Fitting a two-helix minibinder to a DUF1254 protein

How does a pair of helices grip a surface where greasy side chains, charged groups and exposed backbone lie close together? Each calls for different chemistry, and covering a polar group without giving it a partner costs energy. That is the problem posed by this site on a DUF1254 domain-containing protein from Janthinobacterium.

Here is the target: MNHRHRILCLLATLTSMDAAAWSRMAEAEISSFKGIPCFTISKKEERRNGTPMLGALMVYDISIKPPVEVWSFILPGATTLPMHAKTCYLYGQVPAGAESTAVTMLKTDRMYSVFLNGRPDDPSDSTYGYKGKFCLVTTANSGQQVIPIKRDMRAWIDEVCPANIQAQKGQ

And here is the starting minibinder, 78 residues long: SRRRREAMRELRREIRGLNEDLARARRALRAVAARLIPEDSSEIVAEHQAIFDAIREIHGERDAAKAALEVLEAQERR

The predicted pose of the binder on its target:
């Protein structure tokens, strides 16, 4: 019996029960580095259990229904990279050894979602991923800024980029 | 030798099969990920993780097969 048959059978059986009962989705942290989105985790998530380890990263345009993938990479085999709150993974920068899709240029006034497919290296932790949302806006200097959309913002639920960024920051 | 060339042909066939498996698994991942983006149900989260784990396994098997093929190709050139 070849591994192809086993893998397909395992996919069918594994989707049914155990992981669903225990999985946790955390919130990703999103920053702007020279107008480019950069993805990581919070200090709280970093200190939760073990070292969070990244296996894949995916970005979707969620202003379009159904969502359209604009970039992703997957690390091979059991390879993972540590996540730290003080560093981040830059949109479009492919880690060594990763398999990546083509990088699509991001547009203003669109909402994107990032999924960090990773988890703490502590096997007792139920965290399976880190999800975030963001928009791009044009600055007064004709530059670009990344606006993180936090899980407690109305824009997160509505999936529409806010017209007034100061009001959305809750300051 | 003939035995080495037969092993090389088998590895190339295996790599092609793993590439096909990877393409199917990546399509399945995209379909599940699109459902995951609007919601975080436990079932969708589990399905996404299982497909992701399978992709990483297929990648590892393909890399091992490619490494084995490279060794045999180098020996054939001697």
């Amino acid at each position: 019996m070849n591994h192809r048959h086993r893998i397909l059978c395992l996919l069918a059986t594994l989707t049914s029960m155990d992981a669903a009962a225990w999985s946790r989705m955390a919130e990703a942290e999103i920053s702007s580095f020279k107008g480019i989105p950069c993805f990581t985790i919070s200090k709280k998530e970093e200190r939760r259990n073990g070292t969070p380890m990244l296996g894949a990263l995916m970005v979707y345009d969620i202003s379009i229904k159904p969502p359209v993938e604009v970039w992703s990479f997957i690390l091979p085999g059991a390879t993972t990279l540590p996540m730290h709150a003080k560093t981040c993974y830059l949109y479009g920068q492919v880690p060594a050894g990763a398999e990546s899709t083509a990088v699509t240029m991001l547009k203003t006034d669109r909402m994107y979602s990032v999924f960090l497919n990773g988890r703490p290296d502590d096997p007792s932790d139920s965290t399976y991923g880190y999800k975030g949302k963001f928009c791009l806006v044009t600055t007064a200097n004709s530059g670009q800024q990344v606006i993180p959309i936090k899980r407690d913002m109305r824009a997160w639920i509505d999936e529409v980029c806010p017209a007034n960024i100061q009001a959305q920051k809750g300051q | 030798s003939r035995r080495r060339r037969e092993a090389m042909r088998e590895l190339r066939r295996e790599i092609r099969g793993l590439n096909e498996d990877l393409a199917r698994a990546r399509r399945a991942l995209r379909a599940v990920a699109a459902r995951l983006i609007p919601e975080d149900s436990s079932e969708i989260v589990a399905e996404h993780q299982a497909i992701f784990d399978a992709i990483r396994e297929i990648h590892g098997e393909r890399d091992a097969a490619k490494a084995a093929l490279e060794v045999l190709e180098a020996q054939e050139r001697r």

None of these binders has been made or tested, so every structure and binding effect is a prediction.

The binder has two helices joined by a loop, and they lie across strands and loops of the target. In each round, one change is made to the baseline, meaning the best design so far, and is judged against it.

We begin with F52L, in the binder's second helix, and predicted binding is improved. Phe52 rests against the target's Gly55, Ala56 and Asn117. Leucine keeps Asn117 and trades the others for Met58 and Ile74, while the binder's Arg56 gains a hold on target Ile74 and the Leu75 backbone. Some first-helix contacts are lost, but a branched aliphatic side chain seems to suit this hydrophobic patch better than a flat ring. Leu52 joins the baseline.

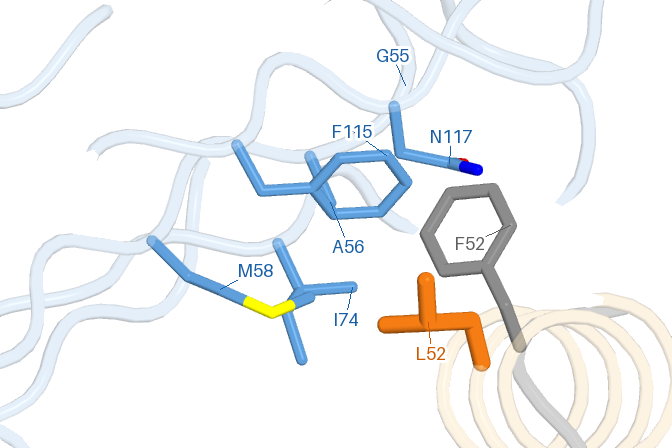
F52L is shown with the old side chain in gray, the new one in orange, and target residues including Ala56, Met58, Ile74 and Asn117 in blue. These views use one predicted model apiece and draw its polar contacts as dashes; a bond that most other predictions lack is treated as absent in the text.

Round two is A33M, in the first helix, and it leaves predicted binding unchanged. Alanine touches the target's Tyr60, and methionine reaches Met58 as well. However, the binder's His48 loses Met58 and its Ile37 loses target Ser113, so gains and losses may cancel. We keep alanine.

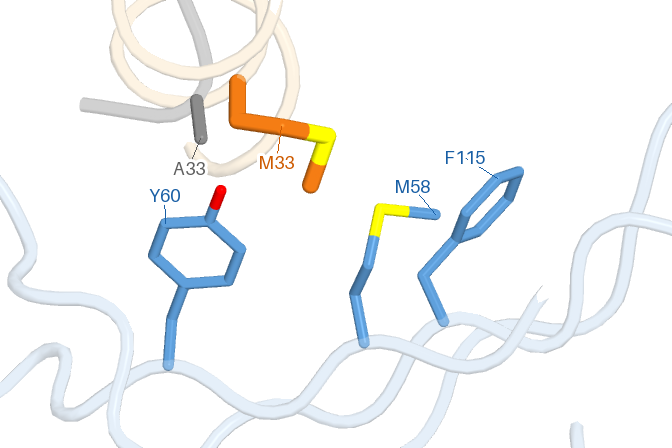
A33M appears beside the target's Met58, Tyr60 and Phe115.

With R26D, also in the first helix, computed binding goes down sharply. Arg26 only grazes the target's Glu99, yet with aspartate the binder can no longer be placed reliably. A negative charge near that glutamate may be repelled, though so faint a contact hardly explains so large a loss. Arg26 stays.

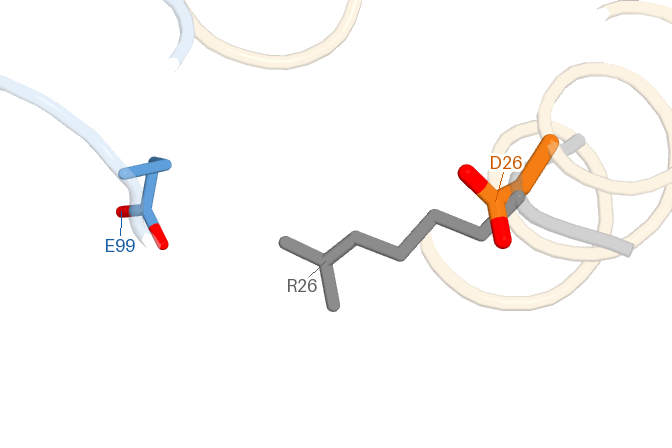
R26D is drawn with the target's Glu99.

Round four tries L52H, and predicted binding is greatly reduced. Leu52 sits against the target's Met58, Ile74 and Asn117, whereas the histidine variant has no trustworthy bound arrangement to inspect. Burying a polar ring among largely hydrophobic neighbours is the likely cost, and we retain leucine.

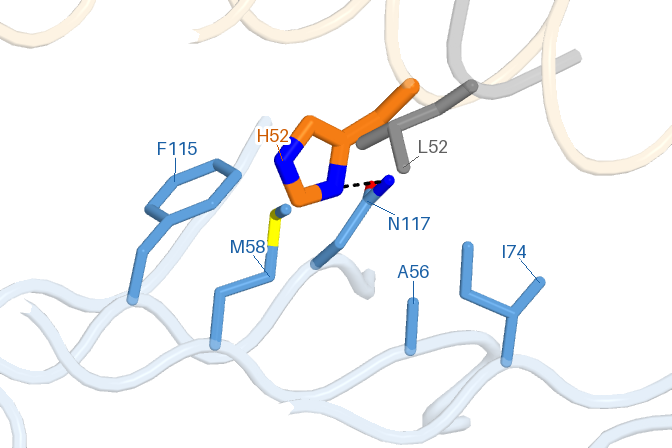
L52H is seen among target residues Ala56, Met58, Ile74, Phe115 and Asn117.

Next comes L29F, in the first helix, with predicted binding unchanged. Leu29 brushes the target's Met58 and Ile74. Phenylalanine settles more firmly on Met58, but the binder's Leu52 gives up that residue and picks up target Ala56. The two side chains may be competing for one surface. The baseline keeps Leu29.

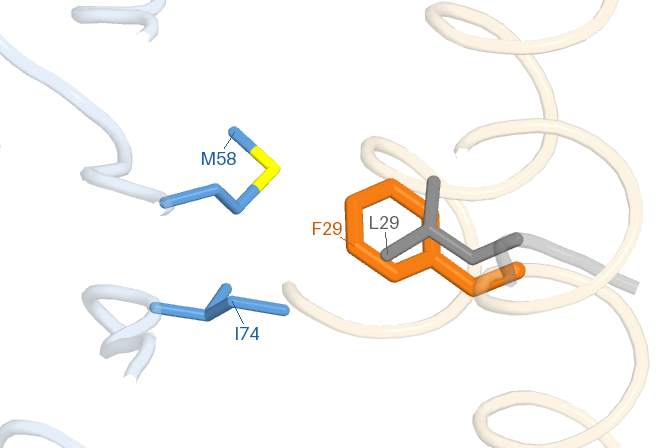
L29F is shown near the target's Met58 and Ile74.

In round six, A33H, computed binding goes up by a large margin. Where alanine meets only the target's Tyr60, histidine lies against Met58, Tyr60 and Phe115. Along the same helix, binder residues Arg30, Ala34 and Leu36 gain contact with target Glu69, Pro67 and Met25, respectively. Recall that methionine reaches Met58 without benefit, which suggests that what counts is a compact ring fitting against both aromatic neighbours. We carry His33 forward.

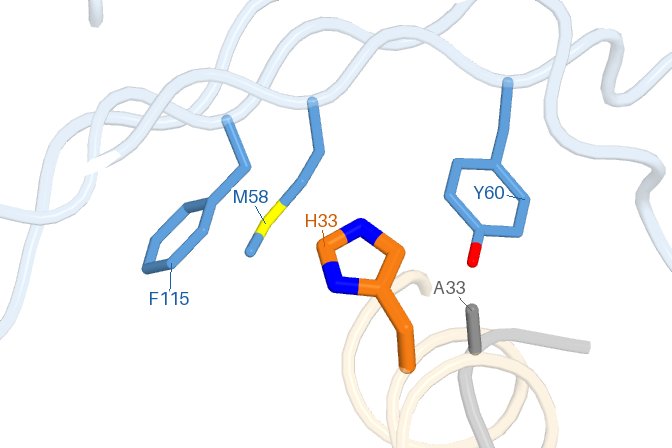
A33H is pictured with the target's Met58, Tyr60 and Phe115.

Now take E39D, in the binder's loop, which makes no real difference to predicted binding. Glu39 uses its backbone to hydrogen-bond with the target's Lys131, while aspartate keeps the charge but only skims that lysine. The bond apparently contributes little, and Glu39 remains.

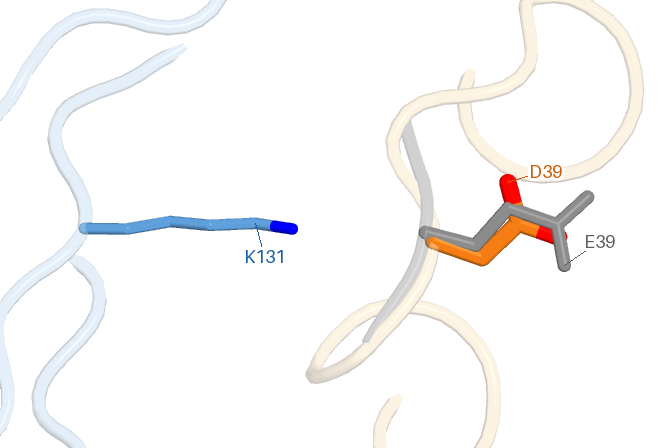
E39D appears with the target's Lys131.

Round eight brings A46L, in the second helix, and computed binding holds level. Neither side chain has a lasting contact with the target, so the extra hydrophobic surface presumably goes unused. The binder's Arg56 gains a hydrogen bond to the target's Leu75 backbone without evident benefit. We keep Ala46.

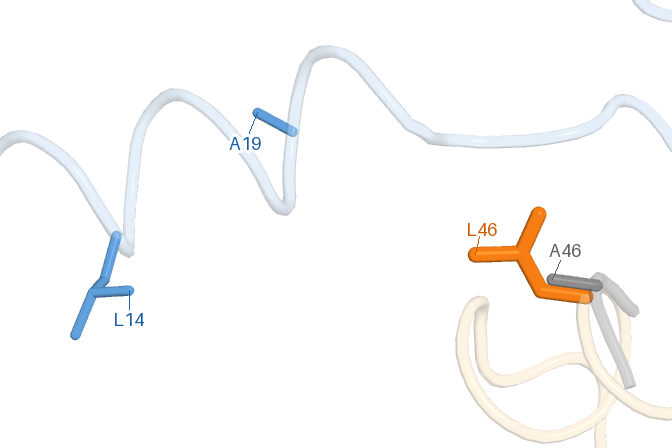
A46L is drawn alongside target residues Leu14 and Ala19.

Farther along that helix, H59L improves predicted binding. His59 leans on the target's Pro76 and Glu99, and leucine keeps both while adding Ile74. The binder's Arg56 also rearranges, meeting Ile74 and exchanging hydrogen bonds to target Gly55 and Asn117 for bonds to the backbone of Leu75 and Gly77. Better hydrophobic cover for Ile74 is a plausible reason for the gain. Leu59 enters the baseline.

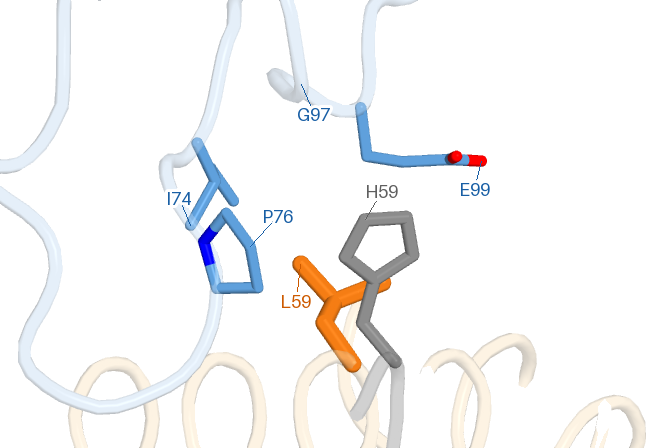
H59L is shown with the target's Ile74, Pro76, Gly97 and Glu99.

Round ten is R24K, in the first helix, and predicted binding is unchanged. Neither residue engages the target steadily. Salt bridges appear elsewhere, from binder Asp21, Arg26 and Glu57 to target Arg4, Glu69 and Arg6, but they may be too exposed to water to add much. Arg24 stays.

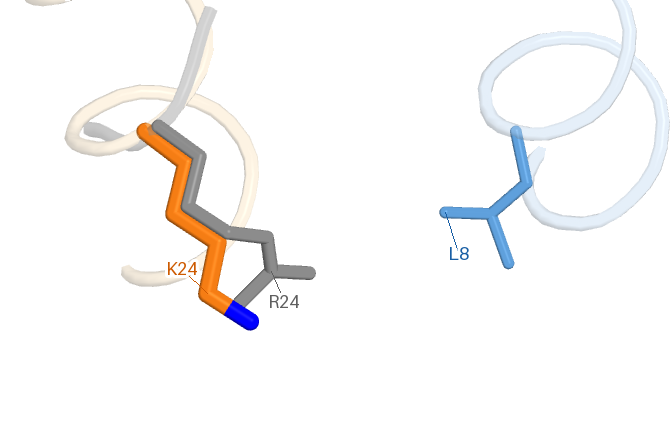
R24K is seen with the target's Leu8.

With V45I, early in the second helix, computed binding stays about where it is. Valine touches the target's Tyr128, and isoleucine extends to Ser23 and Met25. Elsewhere, binder Asp53 gains a salt bridge to target Arg119, while binder Glu61 loses its bridge to Arg6. The broader contact brings no net advantage, so we keep valine.

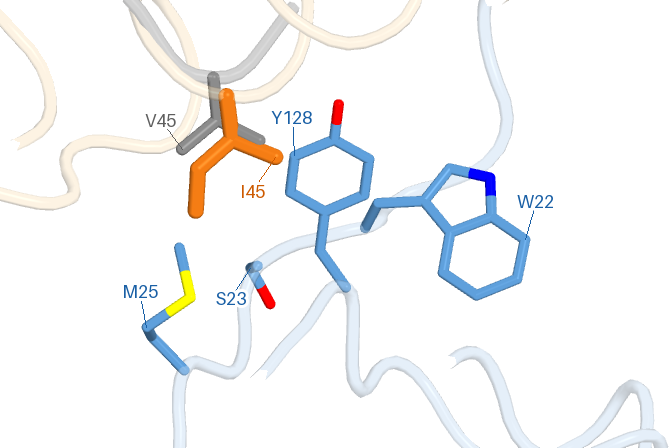
V45I appears among the target's Trp22, Ser23, Met25 and Tyr128.

Round twelve tries a smaller side chain, V45A, and predicted binding is again unchanged. Alanine still reaches the target's Tyr128. Since alanine, valine and isoleucine all do so and fare alike, size seems to matter little here within that range. Val45 remains.

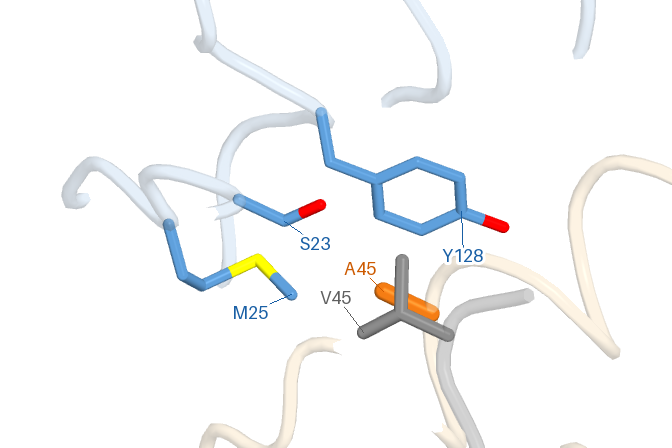
V45A is pictured beside target residues Ser23, Met25 and Tyr128.

Back in the first helix, R24F leaves computed binding level. Phenylalanine, like arginine, finds no steady partner on the target. Together with the lysine result, this suggests a position outside the working interface, and the baseline stands.

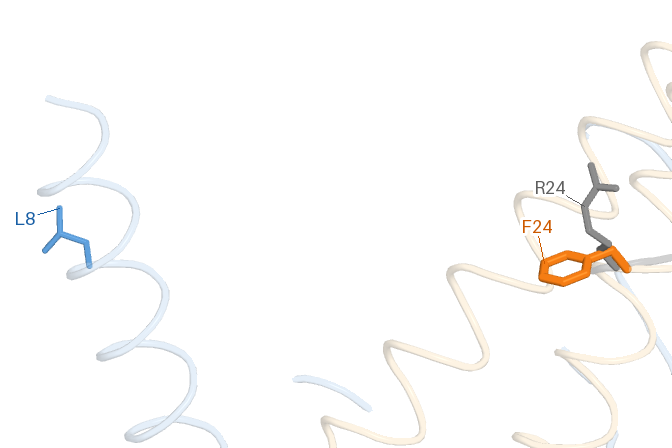
R24F is drawn with the target's Leu8.

Round fourteen is D40L, in the loop, and predicted binding is strongly reduced. Both residues touch the target's Met25, so that contact does not explain the drop. However, binder Arg30, Ala34 and Leu36 lose target Glu69, Pro67 and Met25, the very contacts that arrive with His33. Aspartate may support a loop shape that seats the first helix. Its charge may also suit the target's Lys131 and Arg151, although its salt bridges to them in the starting design are absent from this baseline. We keep Asp40.

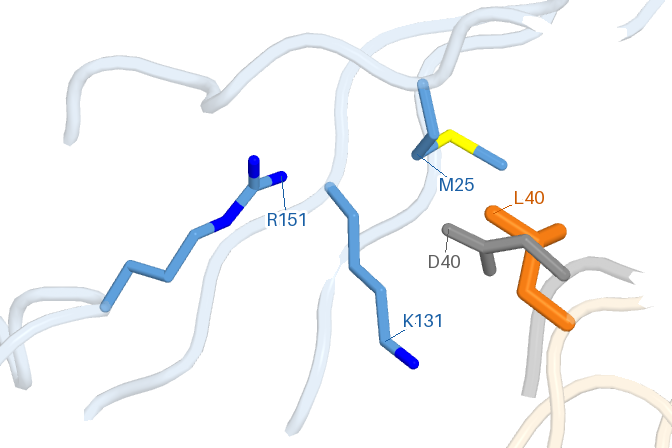
D40L is shown near the target's Met25, Lys131 and Arg151.

Then comes I37V, at the end of the first helix, and computed binding goes down steeply. Ile37 nestles against the target's Tyr60, Ile62 and Pro67. Valine, just one carbon smaller, holds none of them steadily. The binder shifts, and its His33 loses target Met58. Isoleucine's extra reach appears to anchor this end of the helix, and it stays.

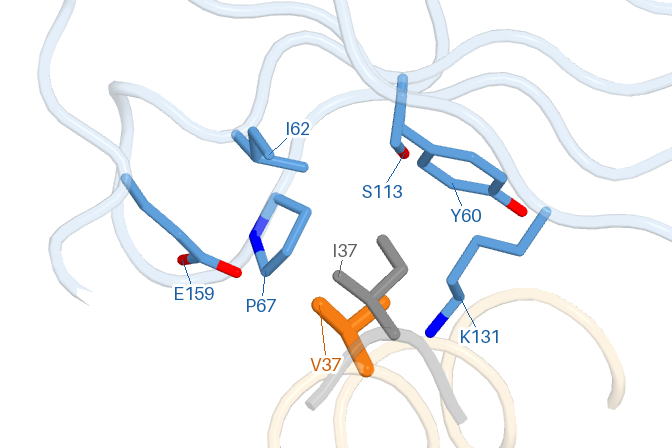
I37V appears with target residues including Tyr60, Ile62 and Pro67.

In round sixteen, R56Q in the second helix leaves predicted binding unchanged. Arg56 lies against the target's Ile74 and Gly77 and hydrogen-bonds to the backbone of Leu75, Gly77 and Thr79. Glutamine preserves the packing, the Leu75 bond and the main-chain bond to Gly77, and it finds the Gly55 backbone too. A neutral hydrogen-bond donor seems to serve as well as a charged one. The baseline retains arginine.

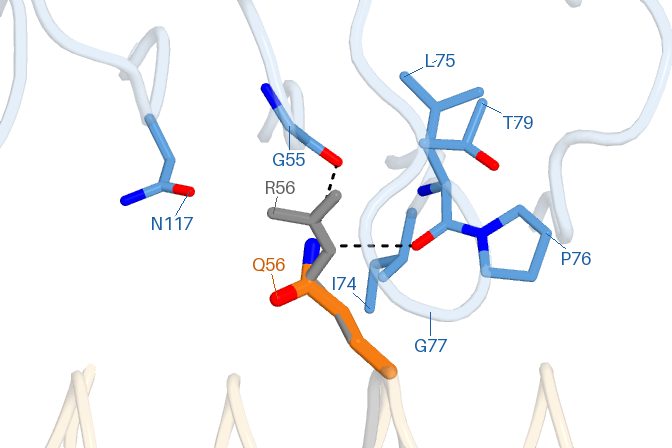
R56Q is seen with target residues including Gly55, Ile74, Leu75, Gly77 and Thr79.

Nearby, A54F has no appreciable effect on computed binding. Alanine touches the target's Leu10, whereas the larger phenylalanine makes no stable contact at all. That small contact looks dispensable, but the ring offers nothing in return, so we keep Ala54.

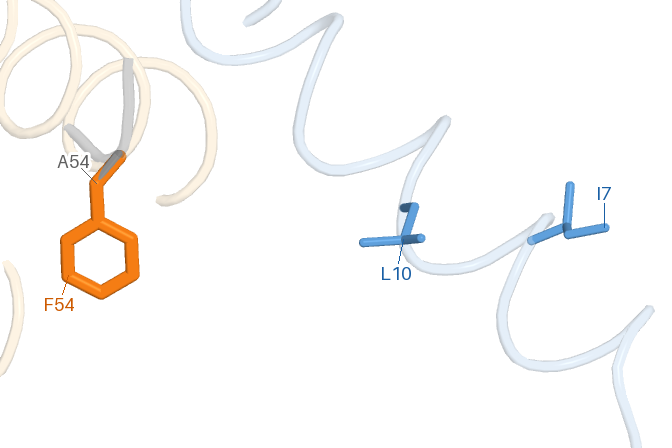
A54F is drawn beside the target's Ile7 and Leu10.

Round eighteen repeats A46L, now with Leu59 in the baseline, and predicted binding is unchanged. Alanine just brushes the target's Met17, while leucine rests on Ser16. A small polar residue probably offers leucine little hydrophobic surface to bury. Ala46 remains.

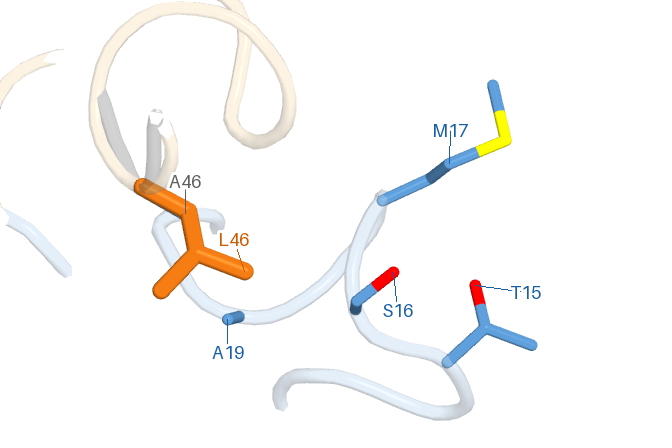
A46L is shown with the target's Thr15, Ser16, Met17 and Ala19.

The best design overall therefore carries F52L, A33H and H59L, and its predicted binding is greatly improved over the start, with a confidently modelled interface.

Here is its sequence: SRRRREAMRELRREIRGLNEDLARARRALRAVHARLIPEDSSEIVAEHQAILDAIREILGERDAAKAALEVLEAQERR

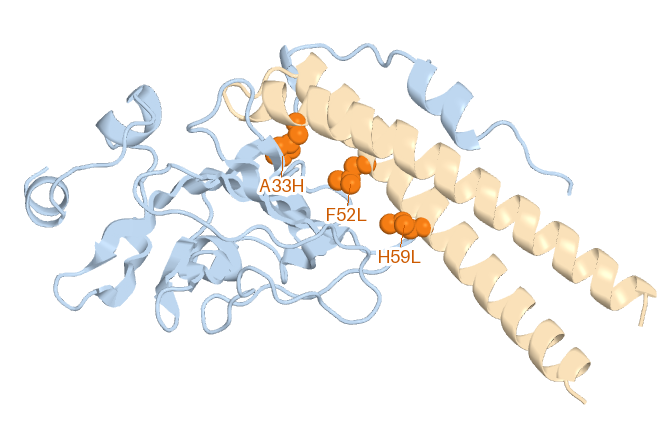
The whole final complex has the target in pale blue, the binder in pale orange, and the side chains that differ from the start as orange spheres.

So what does this target want from a binder? The predictions favor close-fitting side chains over its hydrophobic strands. On the first helix, that means histidine at 33, against target Met58, Tyr60 and Phe115, and isoleucine at 37, against Tyr60, Ile62 and Pro67. On the second, it means leucines at 52 and 59, both reaching target Ile74. The binder's Leu36, His48 and Ile55 also line the modelled interface, though no round tests them.

Around that core, the predictions favor keeping the binder's Arg26 and Asp40, and they accept either arginine or glutamine at 56 to bond with the target's backbone. Added bulk at binder positions 29, 45, 46 and 54 brings no computed gain, nor do the changes at 24 and 39. What they argue against is aspartate at 26, a polar ring at 52, leucine at 40, and trimming Ile37 by even one carbon.